# Reading a nanobody interface on a nucleotidyltransferase

The target is a nucleotidyltransferase from Ignavibacteriota, or possibly one domain of it.

Target sequence: MAEIPDNVKNIIEKLISKLEINQIRIDKAILFGSYAEGKYDEWSDIDLALVSKDFSGSRFYDNLKVLDAALDIDSGISPMTYLPDDFTPDNLFVRDILRKGIQIR

The binder is a nanobody of 119 residues, numbered sequentially like the target and not by an antibody scheme.

Starting binder: EVQLVESGGGLVQPGGSLRLSCAASGFTFSSRVMSWVRQAPGKGLEWVSYINRRGSQKNYADSVKGRFTISRDNSKNTLYLQMNSLRAEDTASYYCARGVGLDRVDAVWGQGTLVTVSS

Predicted structure:
């Protein structure tokens, strides 16, 4: 298991809990980007892929909803939201997340 | 005192371009997600675009994707929206907002700048 800061893991778990309280069930949560690659500092964004069948399918508005939930937790969360049908290796960006990411859920 | 001041709006013909600016003061601009929101006459608010703290992640509503570019200059505490290939439906007051939660207690947004796209 790749080593990530405990506070980052706690931030992600708090976000997932808040989303689930608001009836957005998170099927997968995968950390990617600088934290997943071990190239982070205190100013690095928390790049987080979130997969849920409860998302609307508009990534822009789904990301906004996640960011709104995150405002009380951490302003550095940078979400990428997906419906399960869109989170497949056919998408090269998703493939990279699946290969290099750290699955939190 | 937290302030966001939008500028750069005006009258432009369809197909034209405008660049909006938002001067921020009274908070640590570089630590905040920033967004553009617009309101067409008689319509509700529409999120246009947002950008993370470092500018490495930029997101756009489908209605503007490919035509608008959000950017920021953290050294100048300034947020930008480059608008190209403007259409009549882009006519709106454009607001710069800190974060994405407009109805939150800590919401901050400016007075707006009017963009009119008309022949």
């Amino acid at each position: 298991m790749a080593e990530i800061p405990d506070n980052v893991k706690n931030i992600i778990e708090k976000l997932i809990s808040k989303l689930e309280i608001n009836q957005i069930r998170i099927d997968k949560a995968i950390l990617f980007g600088s934290y997943a690659e071990g190239k982070y500092d205190e100013w690095s964004d928390i790049d987080l892929a979130l997969v849920s069948k409860d998302f609307s399918g508009s990534r822009f508005y789904d990301n906004l909803k996640v960011l709104d939930a995150a405002l009380d937790i951490d302003s550095g969360i940078s979400p990428m939201t997906y419906l399960p049908d869109d989170f497949t290796p056919d998408n090269l960006f998703v493939r990279d997340i699946l290969r290099k990411g750290i699955q939190i859920r | 005192e937290v302030q966001l001041v939008e500028s750069g709006g005006g009258l432009v013909q369809p197909g034209g371009s405008l660049r909006l600016s938002c001067a921020a003061s009274g908070f640590t601009f570089s630590s905040r997600v920033m967004s553009w929101v617009r309101q067409a006459p008689g319509k509700g608010l529409e999120w246009v675009s947002y950008i993370n703290r470092r500018g490495s992640q930029k997101n756009y509503a489908d209605s503007v994707k490919g035509r608008f570019t959000i950017s920021r200059d953290n050294s100048k505490n300034t947020l930008y929206l480059q608008m190209n290939s403007l259409r009549a439906e882009d006519t709106a007051s454009y607001y710069c907002a800190r974060g994405v939660g407009l109805d939150r207690v800590d919401a901050v947004w400016g007075q707006g700048t009017l963009v009119t796209v008309s022949s």

The site on the target spans a helical surface from F60 to L71, strand residues D47 and I77 to M80, and loops at D41 to D45 and D74 to G76. All structures here are modeled, so every effect on binding is a prediction and none is a measurement. Each step makes substitutions in the parent sequence, the best binder up to that point.

## Step 1: S31G + N52S + S56G

Is S31G + N52S + S56G favorable or unfavorable for binding? It is predicted to be unfavorable, and the parent stays.

In the parent, the backbone of CDR1 residue S31 hydrogen-bonds to target S75, while N52 and S56 in CDR2 hydrogen-bond to target D45. The variant cannot be placed reliably. Trimming donors around an aspartate may be costly, but no substitution is isolated.

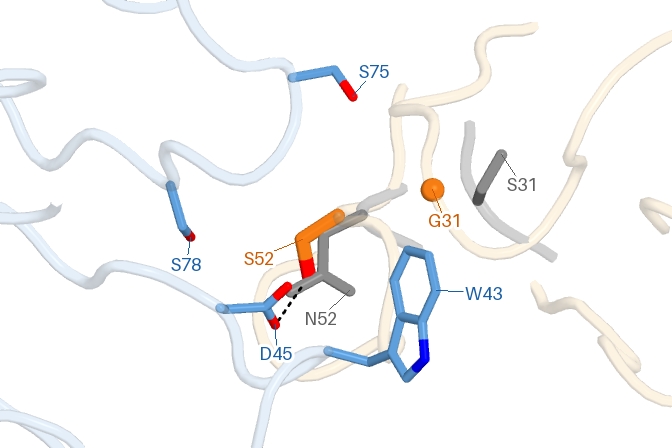
N52S and S31G near target W43, D45, S75 and S78, with old side chains gray, new ones orange and target residues blue. Dashes in these pictures mark polar contacts in a single prediction; only those that persist from model to model count as bonds in the text.

## Step 2: R53K

Is R53K expected to raise or lower affinity? It is expected to lower it, so arginine stays.

R53 in CDR2 forms a salt bridge with target D45, hydrogen-bonds to the backbone of target S44 and rests against G76. With lysine, the binding mode is uncertain. Charge alone seems insufficient, perhaps because arginine's flat guanidinium group offers hydrogen bonds in more directions.

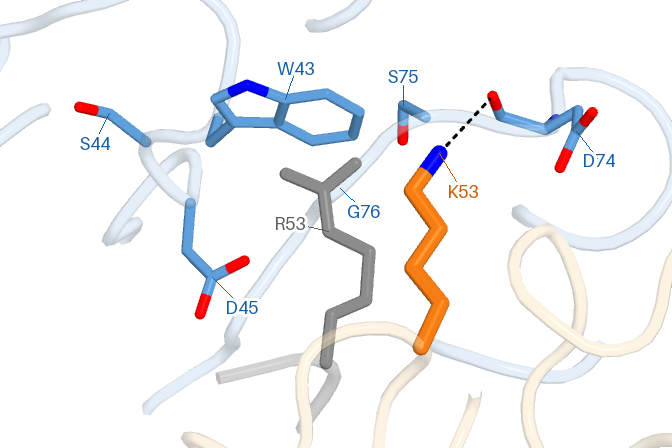
R53K beside target W43, S44, D45, S75 and G76.

## Step 3: Y50S

Would Y50S make a stronger or weaker candidate? Weaker, the model suggests, and it is dropped.

Y50 in CDR2 lies against target F60, L64 and L67. The serine variant has no dependable placement, plausibly because a small polar side chain leaves this hydrophobic patch uncovered.

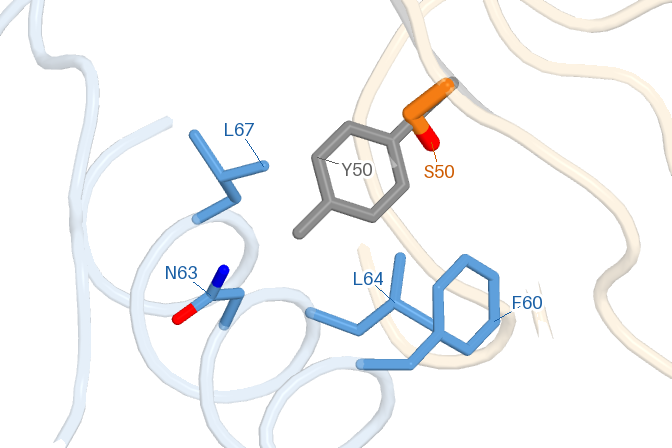
Y50S overlaid on the parent's pose, with target F60, N63, L64 and L67.

## Step 4: Y50N + N52R + R54L

Is Y50N + N52R + R54L an improvement or a regression? It is a predicted regression, so the parent stands.

These CDR2 substitutions replace the ring against the target's hydrophobic patch, an amide bonded to target D45, and an arginine that only grazes target W43 to D45. No clear complex emerges. A polar residue at binder position 50 may again contribute, though the effects cannot be separated.

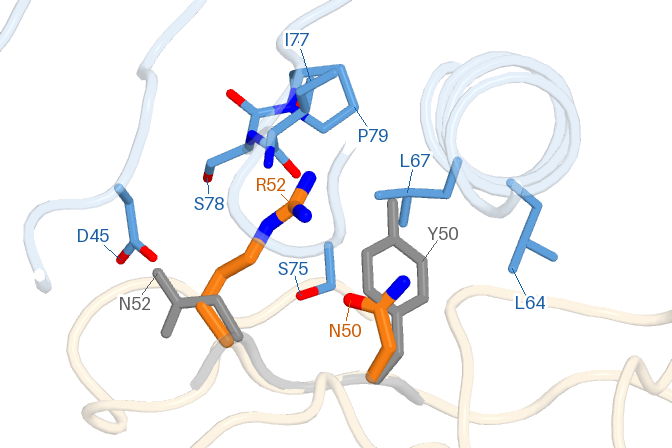
N52R and Y50N overlaid on the parent's pose, near target D45, L64, L67 and S78.

## Step 5: R53Y

Does R53Y affect binding? It seems to: predicted binding weakens, and arginine is kept.

Tyrosine cannot reproduce the salt bridge to target D45, and the model finds no convincing arrangement. Together with the lysine result, this suggests that both the charge and the shape of binder R53 matter.

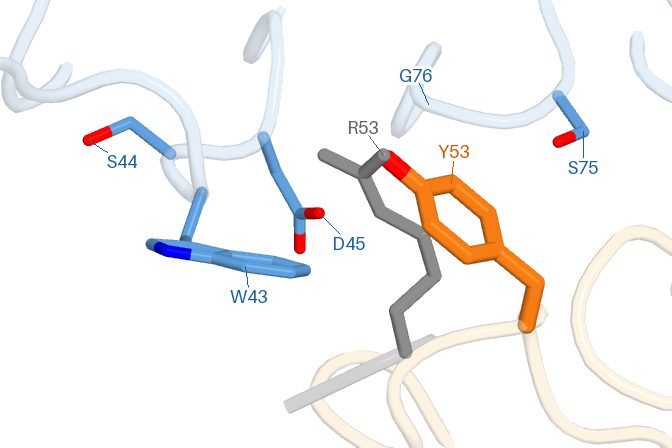
R53Y beside target W43, S44, D45, S75 and G76.

## Step 6: S30R

Is the S30R version a better binder than the parent sequence? Yes, by prediction, and it becomes the new parent.

S30 in CDR1 has no consistent partner, whereas arginine reaches target W43. A long, cationic side chain suits an indole ring, which may explain the gain. Elsewhere, binder Y50 picks up target N63, and R53 adds packing and a backbone hydrogen bond with target D45. Binder S56, Q57 and R104 give up polar links to target D45, P79 and D68, respectively.

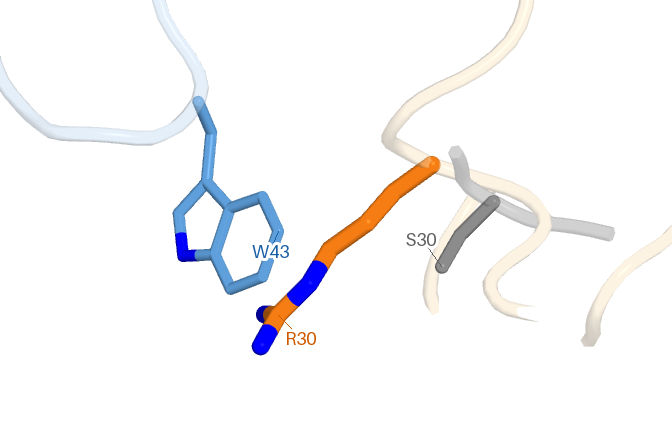
S30R beside target W43.

## Step 7: S31F + R32K + R104Q

Does S31F + R32K + R104Q favor binding or work against it? The prediction is unfavorable, and the parent is retained.

In CDR1, F31 keeps serine's contacts with target W43 and S75, while K32 loses arginine's faint touch on S75. In CDR3, Q104 still meets target L71 but cannot form the salt bridge to D72. That loss may contribute, although binder V33 also leaves target L67 and R53 rearranges around target D45.

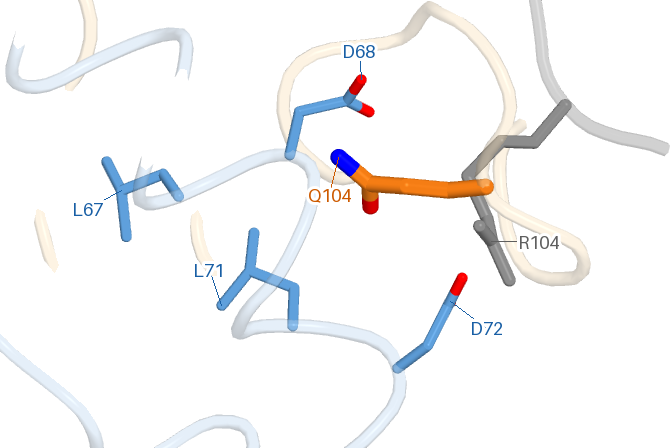
R104Q near target L67, D68, L71 and D72.

## Step 8: V33T + Y50W + R53P

Should V33T + Y50W + R53P enhance or reduce affinity? It is expected to reduce it sharply, and is discarded.

In the parent, V33 in CDR1 touches target L67, Y50 packs and hydrogen-bonds along the target helix, and R53 engages target S44, D45 and S75. The variant's position is unresolved. Proline lacks both the guanidinium and the backbone NH, making it a likely but unproven culprit.

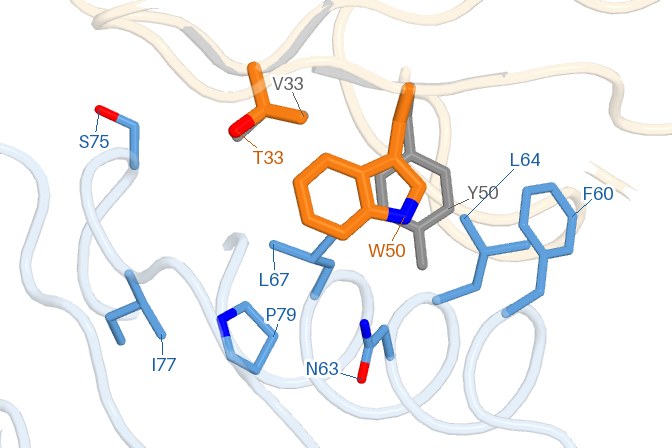
Y50W and V33T overlaid on the parent's pose, near target F60, N63, L64 and L67.

## Step 9: G101S

Does G101S give a stronger or weaker candidate? It appears weaker in the model, so glycine stays.

G101 in CDR3 skims target D68 and L71, and serine skims only D68. Contacts shift elsewhere: binder N52 and R53 lose packing against target D45, while R53 gains a salt bridge to it. These mixed changes do not clearly explain the result.

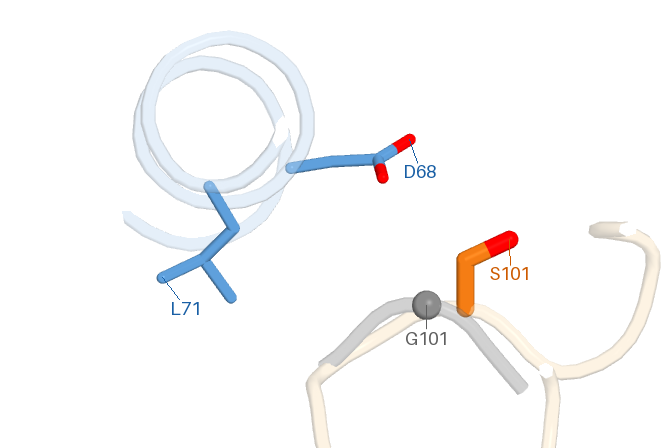
G101S near target D68 and L71.

## Step 10: Y50E + R54P + R104K

Does Y50E + R54P + R104K improve on the parent sequence or regress? It is a large predicted regression, and is not kept.

In this parent, binder R54 forms a salt bridge with target D41 and hydrogen-bonds to S44 and D45, while binder R104 pairs with target D72. The variant yields no trustworthy complex. Glutamate facing the hydrophobic patch and proline facing the acidic loop are both plausible liabilities.

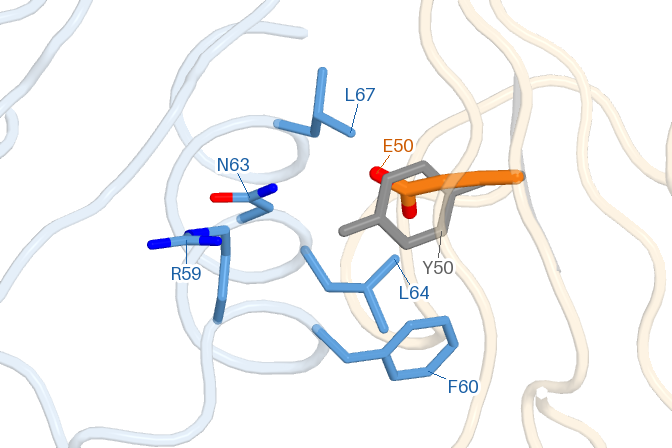
Y50E overlaid on the parent's pose, near target F60, N63, L64 and L67.

## Step 11: R30S + R32Y + G101D

Does R30S + R32Y + G101D change how the binder binds? It seems to: modeled binding weakens greatly, and the parent remains.

R30S removes the arginine that meets target W43, R32Y replaces a marginal contact with target S75, and G101D may bring a negative charge near target D68. With the docking uncertain, lost packing and repulsion are only possible explanations.

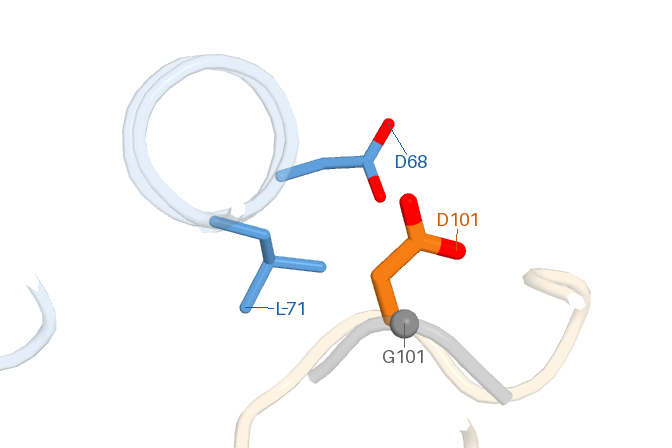
G101D overlaid on the parent's pose, with target D68 and L71.

## Step 12: S31A + G101S + V105T

Does S31A + G101S + V105T make a better binder? Yes, it is predicted to, and all three substitutions carry forward.

Binder A31 stays against target W43 but loses the backbone bond to S75. In CDR3, S101 only brushes target D68, and position 105 has no regular contact before or after. Binder N52 and S56 gain hydrogen bonds to target D47, which may help, though other contacts lapse. G101S alone is unfavorable in step 9, so its effect is either outweighed or dependent on context.

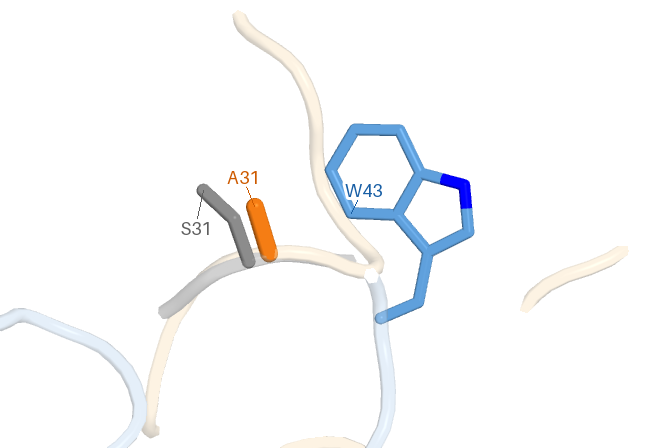
S31A beside target W43.

## Step 13: R32Y + Y50L + A107G

Is R32Y + Y50L + A107G favorable or unfavorable? It is computed to be favorable, and becomes the parent sequence.

Binder Y32 settles against target S75, which arginine only grazes. L50 gives up tyrosine's contacts with target N63 but still covers F60, L64 and L67, as suits a nonpolar side chain. Position 107 in CDR3 remains without a steady partner. Binder V33 regains target L67, V33 and R53 gain hydrogen bonds to target S75, and N52 loses target D47. A closer fit around target S75 may help, but the credit belongs to the set.

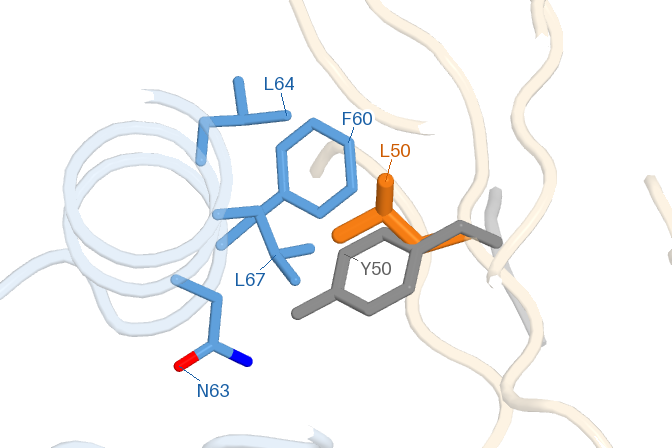
Y50L beside target F60, N63, L64 and L67.

## Step 14: R30D + N52Y + R54V

Is R30D + N52Y + R54V likely to enhance or reduce affinity? A steep reduction is expected, so the parent holds.

Binder R30 meets target W43, N52 hydrogen-bonds to target D45 and S78, and R54 pairs with target D41. The variant has no well-defined pose. Removing two positive charges and adding a negative one probably suits this acidic loop poorly, and tyrosine may crowd it.

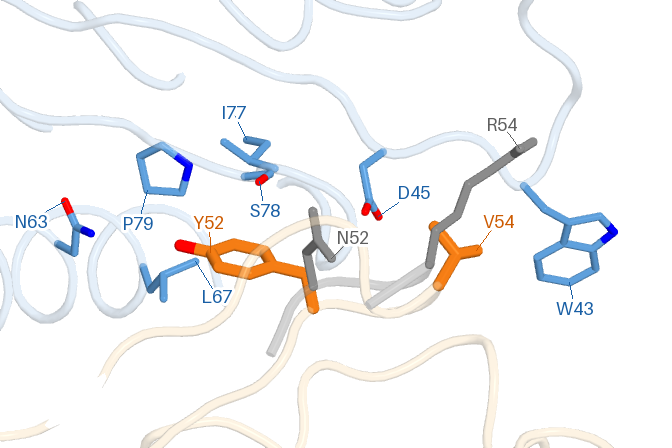
N52Y and R54V near target W43, D45, I77 and S78.

## Step 15: R30W + S101L + L102D

Would R30W + S101L + L102D be a stronger or weaker candidate? Much weaker, the model indicates, and it is set aside.

Besides replacing the arginine at target W43, this enlarges binder S101, which skims target D68 and L71. It also puts a carboxylate at L102 in CDR3, which packs against target D68 and bonds to it through the backbone. Repulsion is plausible, but the complex is too uncertain to confirm it.

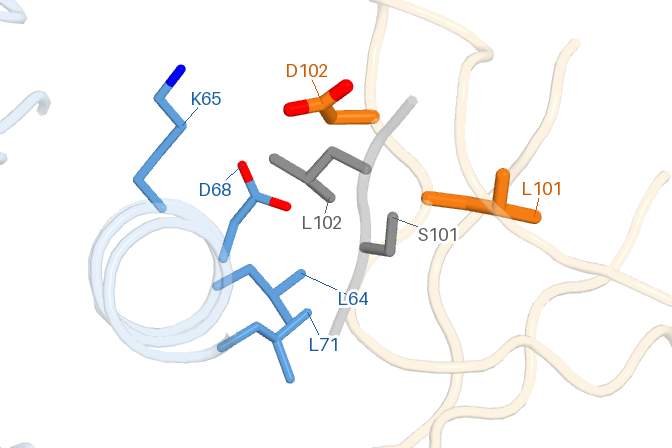
L102D and S101L near target L64, K65, D68 and L71.

## Step 16: L50V

Is L50V an improvement or a regression? Neither: it is predicted to perform about on par, and leucine stays.

The shorter valine keeps target F60 but no longer reaches L64 or L67. Set against Y50S, this suggests that nonpolar character at binder position 50 matters more than covering the whole patch.

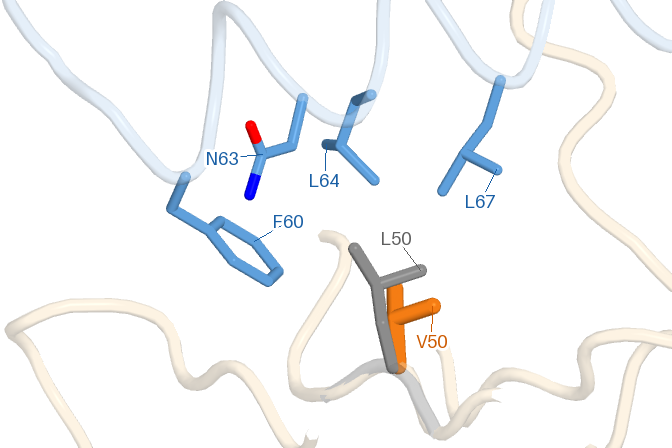
L50V beside target F60, N63, L64 and L67.

## Step 17: N59I + V100T + S101G

Does N59I + V100T + S101G alter binding? Apparently so: predicted binding weakens markedly, and the parent is unchanged.

N59 in CDR2 touches target F60 and hydrogen-bonds to N63, a bond isoleucine's side chain cannot make. V100 in CDR3 lies against target L64, L67 and D68, where threonine adds polarity, and S101G replaces a marginal contact. The model cannot settle on a placement, and the cause remains open.

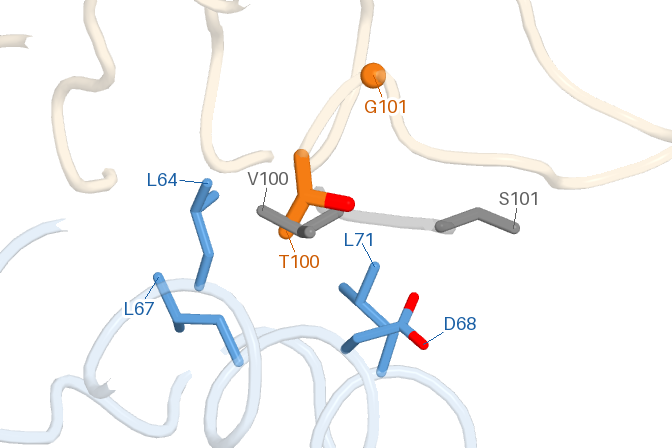
V100T and S101G near target L64, L67, D68 and L71.

## Step 18: Q57A + V100N + L102F

Is the Q57A + V100N + L102F version the better binder? No, it is predicted to be far poorer, and is dropped.

In CDR2, A57 loses glutamine's hydrogen bond to target S78 and its packing against M80. Binder N100 trades valine's packing for a hydrogen bond to the backbone of target L64, and F102 loses hold of target D68. Binder N52 also loses target S78. The new bond seems poor compensation for losses along both helix and strand.

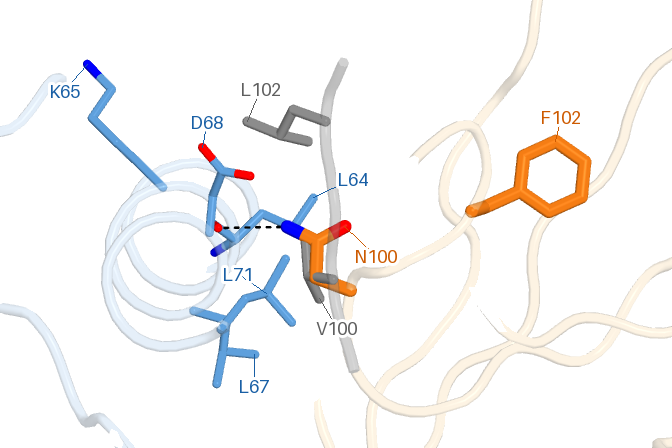
V100N and L102F near target L64, K65, L67, D68 and L71.

## Step 19: R54Y

Is R54Y favorable or unfavorable for binding? It is predicted to be strongly unfavorable, so arginine remains.

Binder R54 forms a salt bridge with target D41 and a backbone hydrogen bond to D45. With tyrosine, no reliable complex appears. This isolated substitution suggests that positive charge is valuable here, in keeping with the leucine, proline and valine combinations.

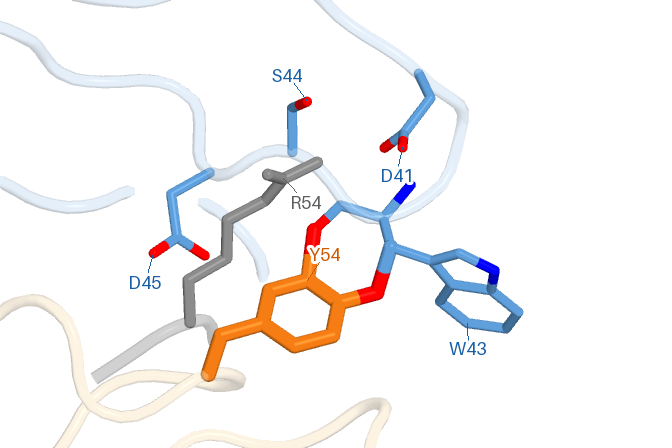
R54Y beside target D41, W43, S44 and D45.

## What the target asks of a binder

The best design comes from step 13 and carries S30R + S31A + R32Y + Y50L + G101S + V105T + A107G. It is predicted to bind far better than the starting nanobody, with a confidently modeled interface.

Final binder: EVQLVESGGGLVQPGGSLRLSCAASGFTFRAYVMSWVRQAPGKGLEWVSLINRRGSQKNYADSVKGRFTISRDNSKNTLYLQMNSLRAEDTASYYCARGVSLDRTDGVWGQGTLVTVSS

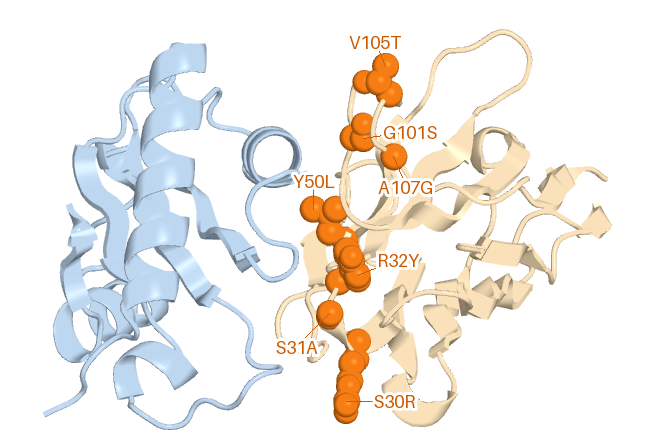
The final complex, with the target pale blue, the binder pale orange and side chains that differ from the start as orange spheres.

At the target's acidic loop, the predictions favor arginine at binder positions 53 and 54, facing target D41, S44 and D45, and at position 30, against target W43. Single substitutions support all three. Binder N52 and Q57 supply amides for target S78, while A31, Y32 and V33 fit around target S75, though the evidence for these comes only from combinations.

On the helix, the predictions favor nonpolar cover for target F60, L64 and L67. Leucine and valine serve about equally at binder position 50, alongside framework W47 and A61 and CDR3 residue V100. Binder N59 hydrogen-bonds to target N63, and L102 and D106 lie against target D68 and L71, respectively.

The predictions argue most directly against lysine or tyrosine at binder position 53, tyrosine at 54 and serine at 50. More tentatively, they disfavor proline in CDR2, polar residues at position 100, and new negative charges near the target's aspartates or its hydrophobic patch.